# Reshaping an antibody interface against acyl carrier protein

Acyl carrier protein is a small, acidic protein that carries growing fatty acid chains between enzymes. Our target is a bacterial version, and the binder is an antibody Fv with a heavy chain (HC) and a light chain (LC).

Target sequence: MSVEDKVKKIIAEKLGVEIDKVVPEASFVDDLGADSLDLVELIMSMEEEFETDISDEVAEKLLTVKDVIDYINSH

Starting design: VH: QVQLVQSGAEVKKPGASVKVSCKASGYTFTKYPIHWVRQAPGQGLEWMGYIAHRPHLNEYNQKFKDRVTMTRDTSTSTVYMELSSLRSEDTAVYYCARYSVKESSIDYWGQGTLVTVSS VL: DVVMTQSPLSLPVTLGQPASISCRSSQSLVGRNGNTLLHWFQQRPGQSPRRLIYKVSNRASGVPDRFSGSGSGTDFTLKISRVEAEDVGVYYCSQTVSSRPTFGGGTKVEIK

Computed backbone of the complex, before any changes:
Amino acid sequence: MSVEDKVKKIIAEKLGVEIDKVVPEASFVDDLGADSLDLVELIMSMEEEFETDISDEVAEKLLTVKDVIDYINSH
Amino acid sequence: QVQLVQSGAEVKKPGASVKVSCKASGYTFTKYPIHWVRQAPGQGLEWMGYIAHRPHLNEYNQKFKDRVTMTRDTSTSTVYMELSSLRSEDTAVYYCARYSVKESSIDYWGQGTLVTVSS
Amino acid sequence: DVVMTQSPLSLPVTLGQPASISCRSSQSLVGRNGNTLLHWFQQRPGQSPRRLIYKVSNRASGVPDRFSGSGSGTDFTLKISRVEAEDVGVYYCSQTVSSRPTFGGGTKVEIK
């Protein structure tokens, strides 16, 4: 399963949204309805799935589905 | 081994501010949000807000949003709660509490800090 | 906000007997991934709260098996199968369905 597919599945599960809404340009807050603790949970879920640490500075910049996909693909 | 150690009791006059500290140890500080919950004498638990570290976010109970500020110092693994414009009804024990995202629950509590507001 | 209503407010119990505490929420506590986000805390006299149960029925580490939780939707129960002297204190239910947890008003358990 691709990085994109894994990222989309995690986001859909954690935010309780349909997978077809989880498009690369979607904003977590504005388009997918995430609140503050949802963002914390998403970051931790990505760290677990991809066995990586996301710095505080990077976490602040992960605003869209694409931002997460791009980060995972470059690390 | 998880430990949340809070600063000592405070006595304040109405109109003053108080800043309570909560030093965390025994875990990766930035992976767990910290909630603040207070308890007036003989009363139940009242949620005040939380601070998350990654990403750095605050959420406050609307009751307190104009008077409360939560901050942190990641280099010392310490969170702070400051409550301004104190009134007698703010007399309470203030707790910091760690939130486990995996369990979706508060899992550890600090020992509490008594703040007494009296004229 | 999600309102949590506990009953009874006071529960005198004889040592060795069962105790049952009710918690009702103003809305469903089922979260986005199907977990029910209802938790129980114990506060012994003069102490800070400690977690007993998370997600309805999961006992926290170090909590004796005489404590059990059950329920679904909006109605939940904490049971102590055989009350011991150390169980005196106030019990709170709490929800975390939203980012803004709320607590029940508490149930004071005391030995009569």
């Amino acid at each position: 399963m691709s990085v994109e597919d894994k990222v989309k599945k995690i986001i859909a599960e954690k935010l309780g949204v349909e997978i077809d809404k989880v498009v690369p340009e979607a904003s977590f807050v504005d388009d997918l309805g995430a609140d503050s603790l949802d963002l914390v949970e998403l970051i931790m879920s990505m760290e677990e799935e991809f066995e990586t640490d996301i710095s505080d500075e990077v976490a602040e910049k992960l605003l869209t589905v694409k931002d997460v996909i791009d980060y995972i693909n470059s690390h | 081994q998880v430990q949340l150690v809070q600063s000592g009791a405070e006595v304040k006059k109405p109109g003053a501010s108080v800043k309570v500290s909560c030093k965390a140890s025994g875990y990766t500080f930035t992976k767990y949000p910290i909630h603040w919950v207070r308890q007036a004498p003989g009363q139940g638990l009242e949620w005040m807000g939380y601070i998350a570290h990654r990403p750095h976010l605050n959420e406050y109970n609307q009751k307190f949003k104009d008077r409360v500020t939560m901050t942190r110092d990641t280099s010392t693994s310490t969170v702070y709660m400051e409550l301004s414009s104190l009134r007698s009804e703010d007399t309470a024990v203030y707790y910091c509490a760690r939130y486990s995202v995996k369990e979706s629950s508060i899992d550890y509590w600090g020992q509490g800090t008594l703040v007494t507001v009296s004229s | 906000d999600v309102v949590m209503t506990q009953s009874p407010l006071s529960l005198p119990v004889t040592l060795g007997q069962p105790a049952s505490i009710s918690c009702r929420s103003s809305q469903s506590l089922v979260g986005r991934n199907g977990n029910t986000l209802l938790h129980w805390f114990q506060q012994r006299p003069g102490q800070s709260p400690r977690r007993l149960i998370y997600k309805v029925s999961n006992r926290a580490s170090g909590v004796p098996d005489r404590f059990s939780g059950s329920g679904s939707g909006t109605d939940f129960t904490l049971k102590i199968s055989r009350v011991e002297a150390e169980d005196v204190g106030v019990y709170y239910c709490s929800q975390t369905v939203s980012s803004r947890p709320t607590f029940g008003g508490g149930t004071k358990v005391e030995i009569k």

The site on the target is largely helical. Its hydrophobic residues, including Leu37, Leu39, Val40, Ile43 and Met44, lie among acidic ones such as Asp38, Glu41, Glu47 and Asp56. Numbering runs sequentially along each chain, without a standard antibody scheme.

Every structure and binding change here is computed, and none is measured. Each round makes a replacement in the best design so far, called the incumbent.

## Round 1: HC Val101Leu

What is the net effect on binding of HC Val101Leu?

Result: a predicted net loss.

In CDR-H3, the valine rests against target Glu41 and Met44. Leucine keeps these and reaches target Val40, but HC Pro33 loses Val40 and HC Tyr99 loses target Leu37. In this setting, the longer side chain may gain its contact at its neighbours' expense. Valine stays.

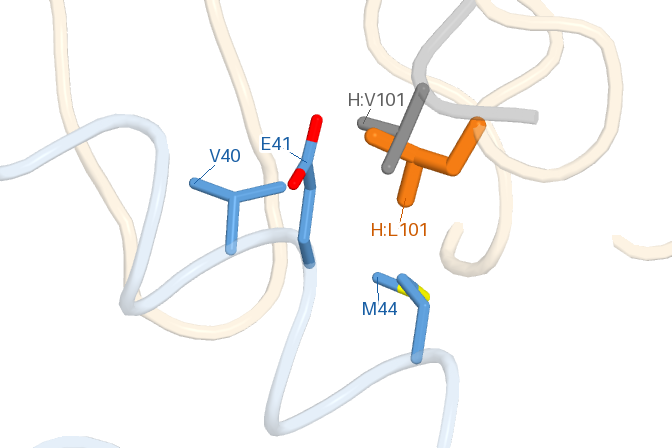
HC Val101Leu, with the old side chain in gray, the new one in orange, and target Val40, Glu41 and Met44 in blue. Dashes in these pictures mark polar contacts in a single prediction; the discussion ignores those that don't recur across predictions.

## Round 2: HC His53Lys

How does HC His53Lys stack up against the incumbent?

Result: far behind it in predicted binding.

This CDR-H2 histidine only grazes target Asp56. Lysine might seem a natural match for an acidic surface, but the variant cannot be placed reliably on the target, leaving no contacts to explain the loss. Histidine stays.

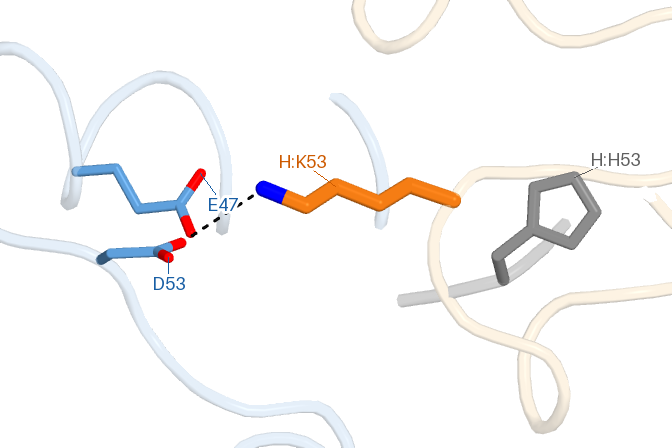
HC His53Lys with target Glu47 and Asp53.

## Round 3: HC Ala52Phe

Weaker or stronger: the binder with HC Ala52Phe?

Result: much weaker, by prediction.

The alanine, also in CDR-H2, lightly brushes target Val40. With phenylalanine, no dependable binding arrangement emerges. A spot that accommodates a methyl group may lack room for an aromatic ring, and the replacement is dropped.

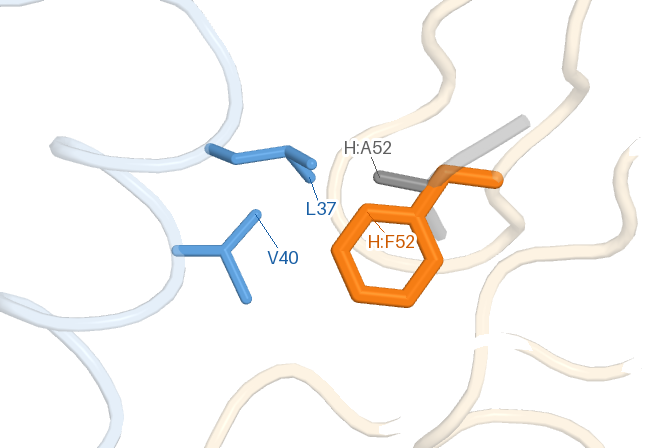
HC Ala52Phe with target Leu37 and Val40.

## Round 4: LC Arg32Ile

Does LC Arg32Ile make a better, worse or equivalent binder?

Result: a far worse binder, as modelled.

The CDR-L1 arginine forms a salt bridge with target Asp38, hydrogen-bonds to the backbone of target Leu15 and Gly33, and lies against that leucine. Isoleucine merely touches target Leu15 and Gly16. Its side chain has neither charge nor hydrogen-bond donors, which probably explains the cost. Arginine remains.

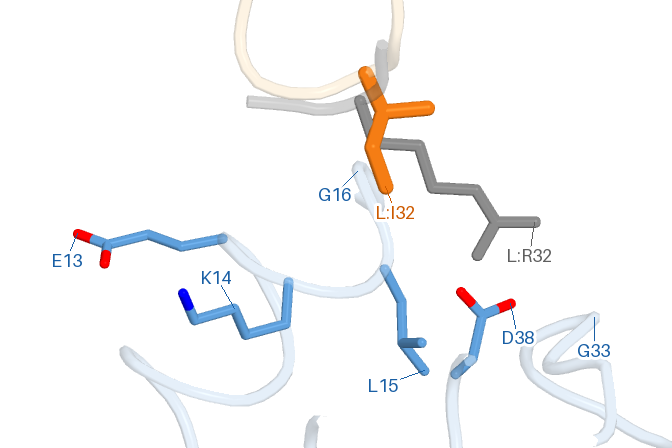
LC Arg32Ile with target Leu15, Gly16, Gly33 and Asp38.

## Round 5: HC Lys102Asn

What does HC Lys102Asn do to binding overall?

Result: a computed net loss.

From CDR-H3, the lysine makes a salt bridge to target Glu48. Asparagine, shorter and neutral, gives that up and only skims target Met44. The charge pair appears useful, and lysine is kept.

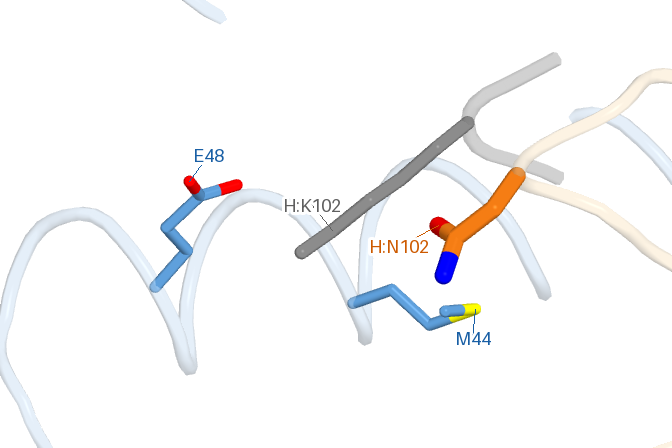
HC Lys102Asn with target Met44 and Glu48.

## Round 6: HC Pro55His

Where does HC Pro55His stand against the incumbent?

Result: far behind on modelled binding.

This CDR-H2 proline nestles among target Leu39, Val40, Ala59 and Glu60. The histidine variant yields no trustworthy placement. Proline is compact and restrains the backbone, so a larger, polar ring could upset either the fit or the loop's shape. Proline stays.

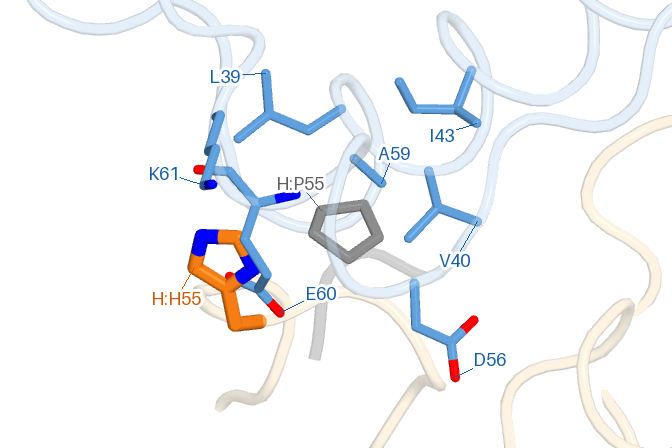
HC Pro55His laid onto the earlier design's pose, with target Leu39, Val40, Ala59 and Glu60.

## Round 7: HC Leu57Gly

Is binding weaker or stronger with HC Leu57Gly?

Result: predicted to be much weaker.

Further along CDR-H2, the leucine sits against target Ser36 and Leu39. With glycine, the position of the bound antibody becomes uncertain. Lost hydrophobic contact and a floppier loop are both plausible causes. The incumbent holds.

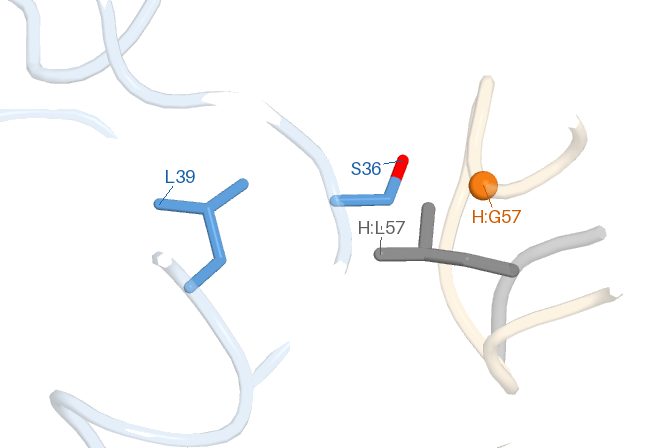
HC Leu57Gly with target Ser36 and Leu39.

## Round 8: HC Arg54Trp

Is HC Arg54Trp a better, worse or equivalent binder?

Result: a better binder, by prediction, and the new incumbent.

The CDR-H2 arginine forms a salt bridge with target Glu47, touches target Ser55 and Asp56, and hydrogen-bonds to the backbone of target Ile54. Tryptophan gives up the salt bridge but keeps that hydrogen bond, spreading its ring across target Val40, Ile43, Met44, Glu47, Asp56 and Ala59. Covering this partly hydrophobic patch seems worth more than the charge pair.

The neighbours adjust too. HC Pro55 trades target Leu39 and Val40 for Asp56, HC His56 settles against target Ala59 and Glu60, and HC Pro33 leaves target Val40.

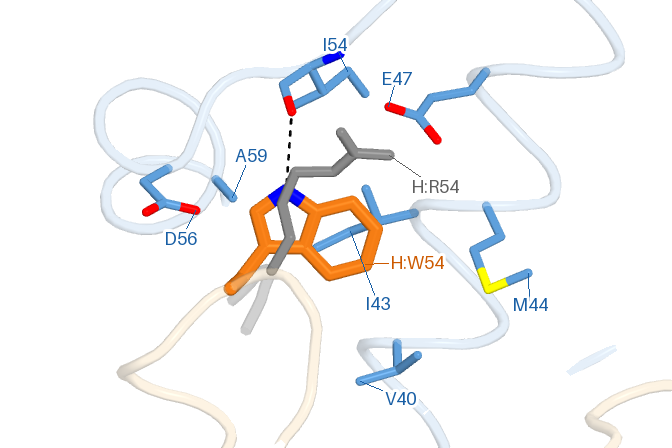
HC Arg54Trp with target Val40, Ile43, Met44, Glu47, Ile54, Asp56 and Ala59.

## Round 9: HC Trp54Leu

What is the net effect of HC Trp54Leu?

Result: a large loss in predicted binding.

Of tryptophan's partners, leucine retains only target Asp56 and Ala59, and the backbone hydrogen bond disappears. Among other shifts, HC Tyr50 loses a hydrogen bond to the backbone of target Leu37. Hydrophobicity alone looks insufficient here: both arginine and tryptophan offer longer reach and a donor. Tryptophan stays.

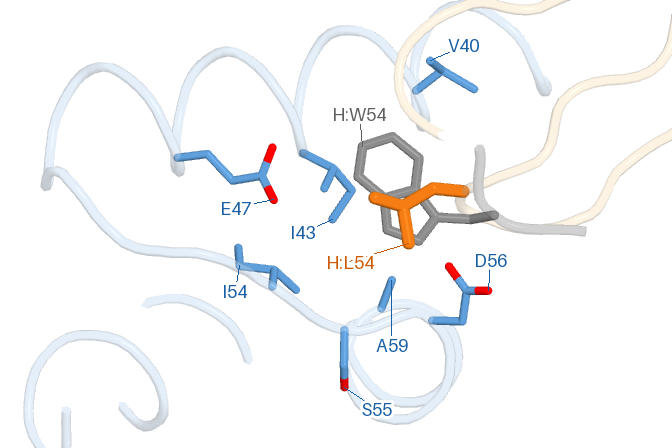
HC Trp54Leu with target Val40, Ile43, Ile54, Asp56 and Ala59.

## Round 10: HC Lys31Gly

How does HC Lys31Gly compare with the incumbent?

Result: roughly level in computed binding.

The CDR-H1 lysine has a salt bridge to target Glu47, whereas glycine scarcely meets target Met44. Meanwhile, HC Pro33 gains contact with target Leu37, and HC Glu59 with target Ser36. Those gains may compensate, or the bridge may contribute little. Lysine is retained.

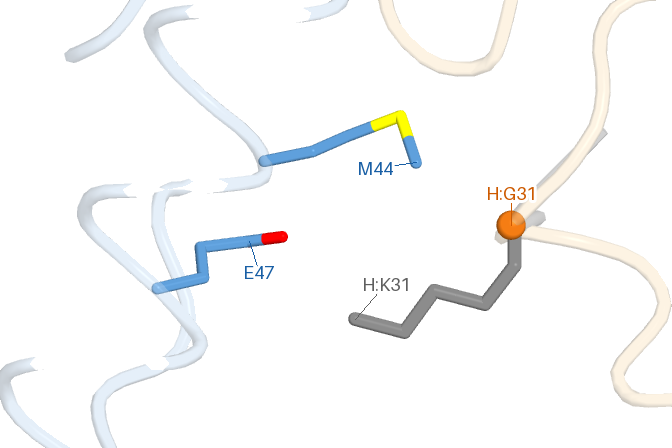
HC Lys31Gly with target Met44 and Glu47.

## Round 11: HC Tyr99Gly

Weaker or stronger: the binder with HC Tyr99Gly?

Result: much weaker, as modelled.

The CDR-H3 tyrosine leans on target Leu37, while glycine makes no lasting contact. LC Ser99 also loses Leu37, and LC Arg32 loses its packing against target Asp38. The ring may therefore support the light chain's side of the interface as well. Tyrosine stays.

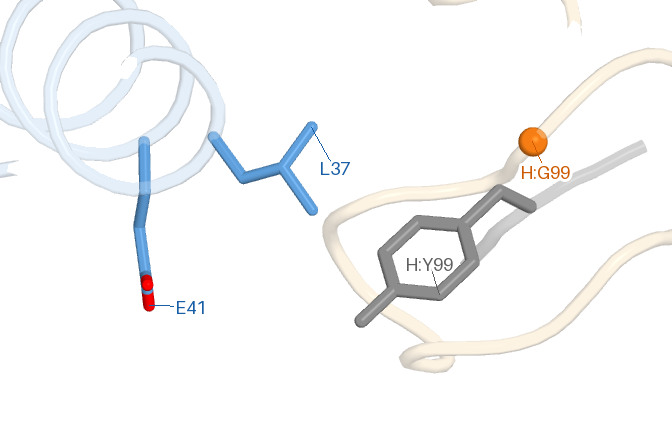
HC Tyr99Gly with target Leu37 and Glu41.

## Round 12: HC Leu57Phe

Does HC Leu57Phe give a better, worse or equivalent binder?

Result: a worse binder, by prediction.

The leucine now touches target Leu39 and Val40. Phenylalanine keeps Val40 but leaves Leu39 for target Ile43, Ala59 and Glu60, while HC His56 loses Ala59. New hydrogen bonds link HC Tyr50 to target Ser36 and LC Ser99 to target Asp35. With these gains, the contacts do not readily explain the loss, though leucine may simply fit better. It stays.

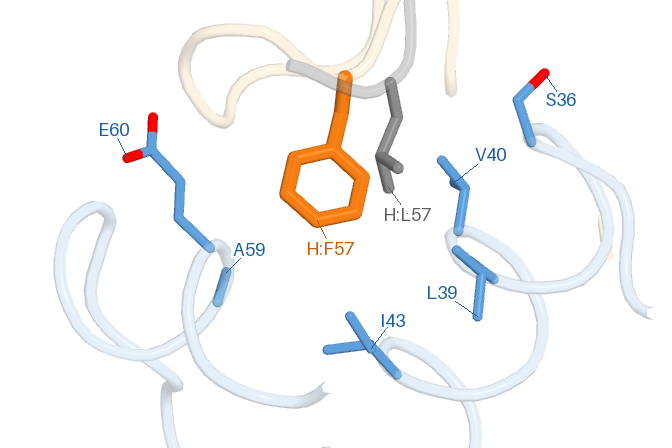
HC Leu57Phe with target Leu39, Val40, Ile43, Ala59 and Glu60.

## Round 13: HC Val101Leu

What is the net effect of HC Val101Leu on the present incumbent?

Result: a net gain in predicted binding, and leucine is carried forward.

Valine and leucine both contact target Glu41, and HC Glu59 gains packing against target Ser36. That small difference hardly explains the improvement. However, the contact losses of round 1 do not recur. The only sequence difference from that round is HC Trp54, which may seat the antibody in a way that accommodates leucine.

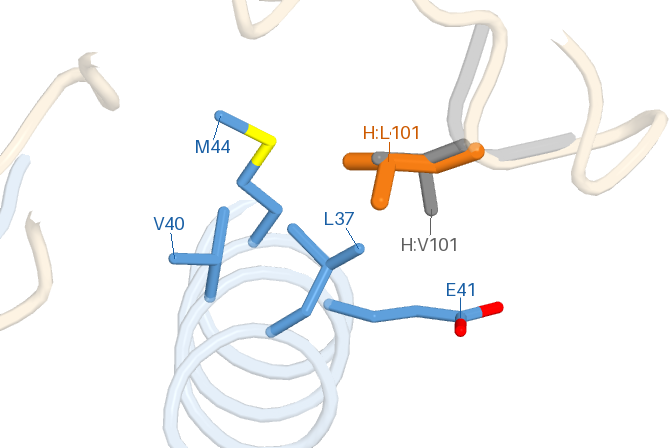
HC Val101Leu with target Leu37, Val40, Glu41 and Met44.

## Round 14: HC His53Lys

How does HC His53Lys stack up against the present incumbent?

Result: ahead on modelled binding, so it takes over.

Histidine makes only glancing contact with target Met44 and Asp56. Lysine lies against Met44 and forms salt bridges with target Glu47 and Asp53. Its hydrocarbon stem and charged tip suit a hydrophobic patch bordered by acids. Since the same replacement fares badly in round 2, it presumably depends on HC Trp54, HC Leu101 or both.

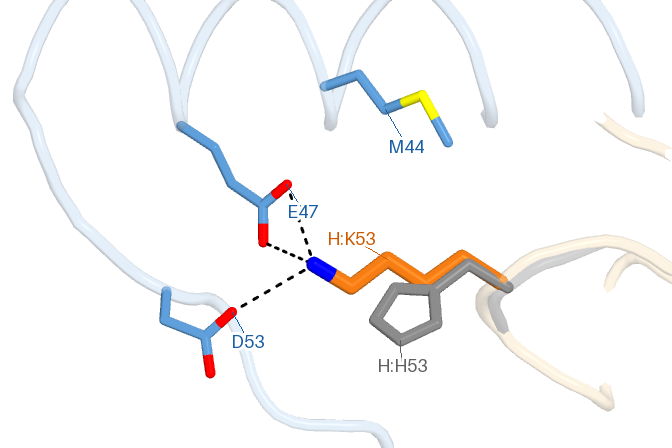
HC His53Lys with target Met44, Glu47 and Asp53.

## Round 15: HC Leu101Tyr

Is binding weaker or stronger with HC Leu101Tyr?

Result: neither, as the prediction is about the same.

Leucine now contacts target Glu41 and Met44. Tyrosine keeps both, adds target Leu37 and Val40, and hydrogen-bonds to the Leu37 backbone. The cost of fitting a bulkier, more polar group may offset those additions. Leucine remains.

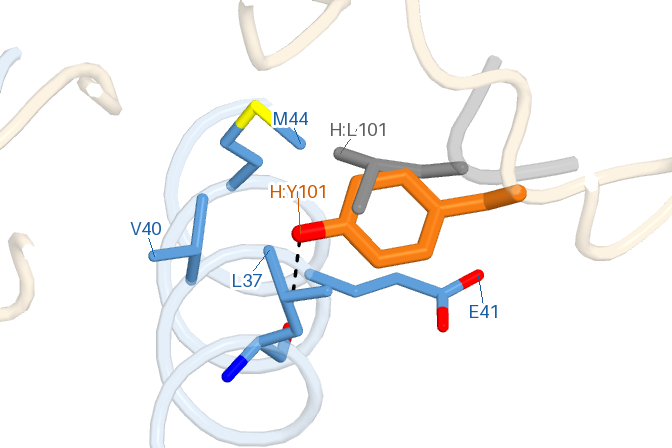
HC Leu101Tyr with target Leu37, Val40, Glu41 and Met44.

## The resulting design

The best design overall is HC His53Lys + HC Arg54Trp + HC Val101Leu. It is predicted to bind far better than the starting antibody, with a confidently modelled interface.

Final sequence: VH: QVQLVQSGAEVKKPGASVKVSCKASGYTFTKYPIHWVRQAPGQGLEWMGYIAKWPHLNEYNQKFKDRVTMTRDTSTSTVYMELSSLRSEDTAVYYCARYSLKESSIDYWGQGTLVTVSS VL: DVVMTQSPLSLPVTLGQPASISCRSSQSLVGRNGNTLLHWFQQRPGQSPRRLIYKVSNRASGVPDRFSGSGSGTDFTLKISRVEAEDVGVYYCSQTVSSRPTFGGGTKVEIK

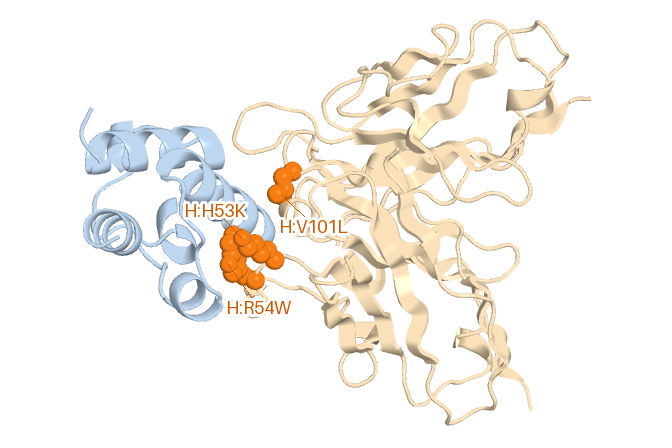
The whole final complex, with the target in pale blue, the binder in pale orange, and HC His53Lys + HC Arg54Trp + HC Val101Leu as orange spheres.

## What this target wants from a binder

The predictions favor covering the target's hydrophobic helical face while pairing positive charges with nearby acids. At HC 54, they prefer tryptophan, which spans target Val40, Ile43 and Met44 while donating a hydrogen bond to the target backbone. HC Leu57 supplies an aliphatic contact with target Leu39, and HC Tyr99 an aromatic one with target Leu37. In designs carrying HC Trp54, leucine improves on valine at HC 101, and tyrosine does about as well as leucine.

The favored charges are LC Arg32 beside target Asp38, HC Lys102 (paired with target Glu48 in the starting design) and, once the other replacements are present, HC Lys53 beside target Glu47 and Asp53. The charge on HC Lys31 appears dispensable.

The predictions discourage phenylalanine at HC 52 or 57, histidine in place of HC Pro55, glycine at HC 57 or 99, and purely aliphatic substitutes at HC 54 or LC 32. They do not reliably reward extra contacts, and they favor retesting a rejected replacement once its surroundings have changed.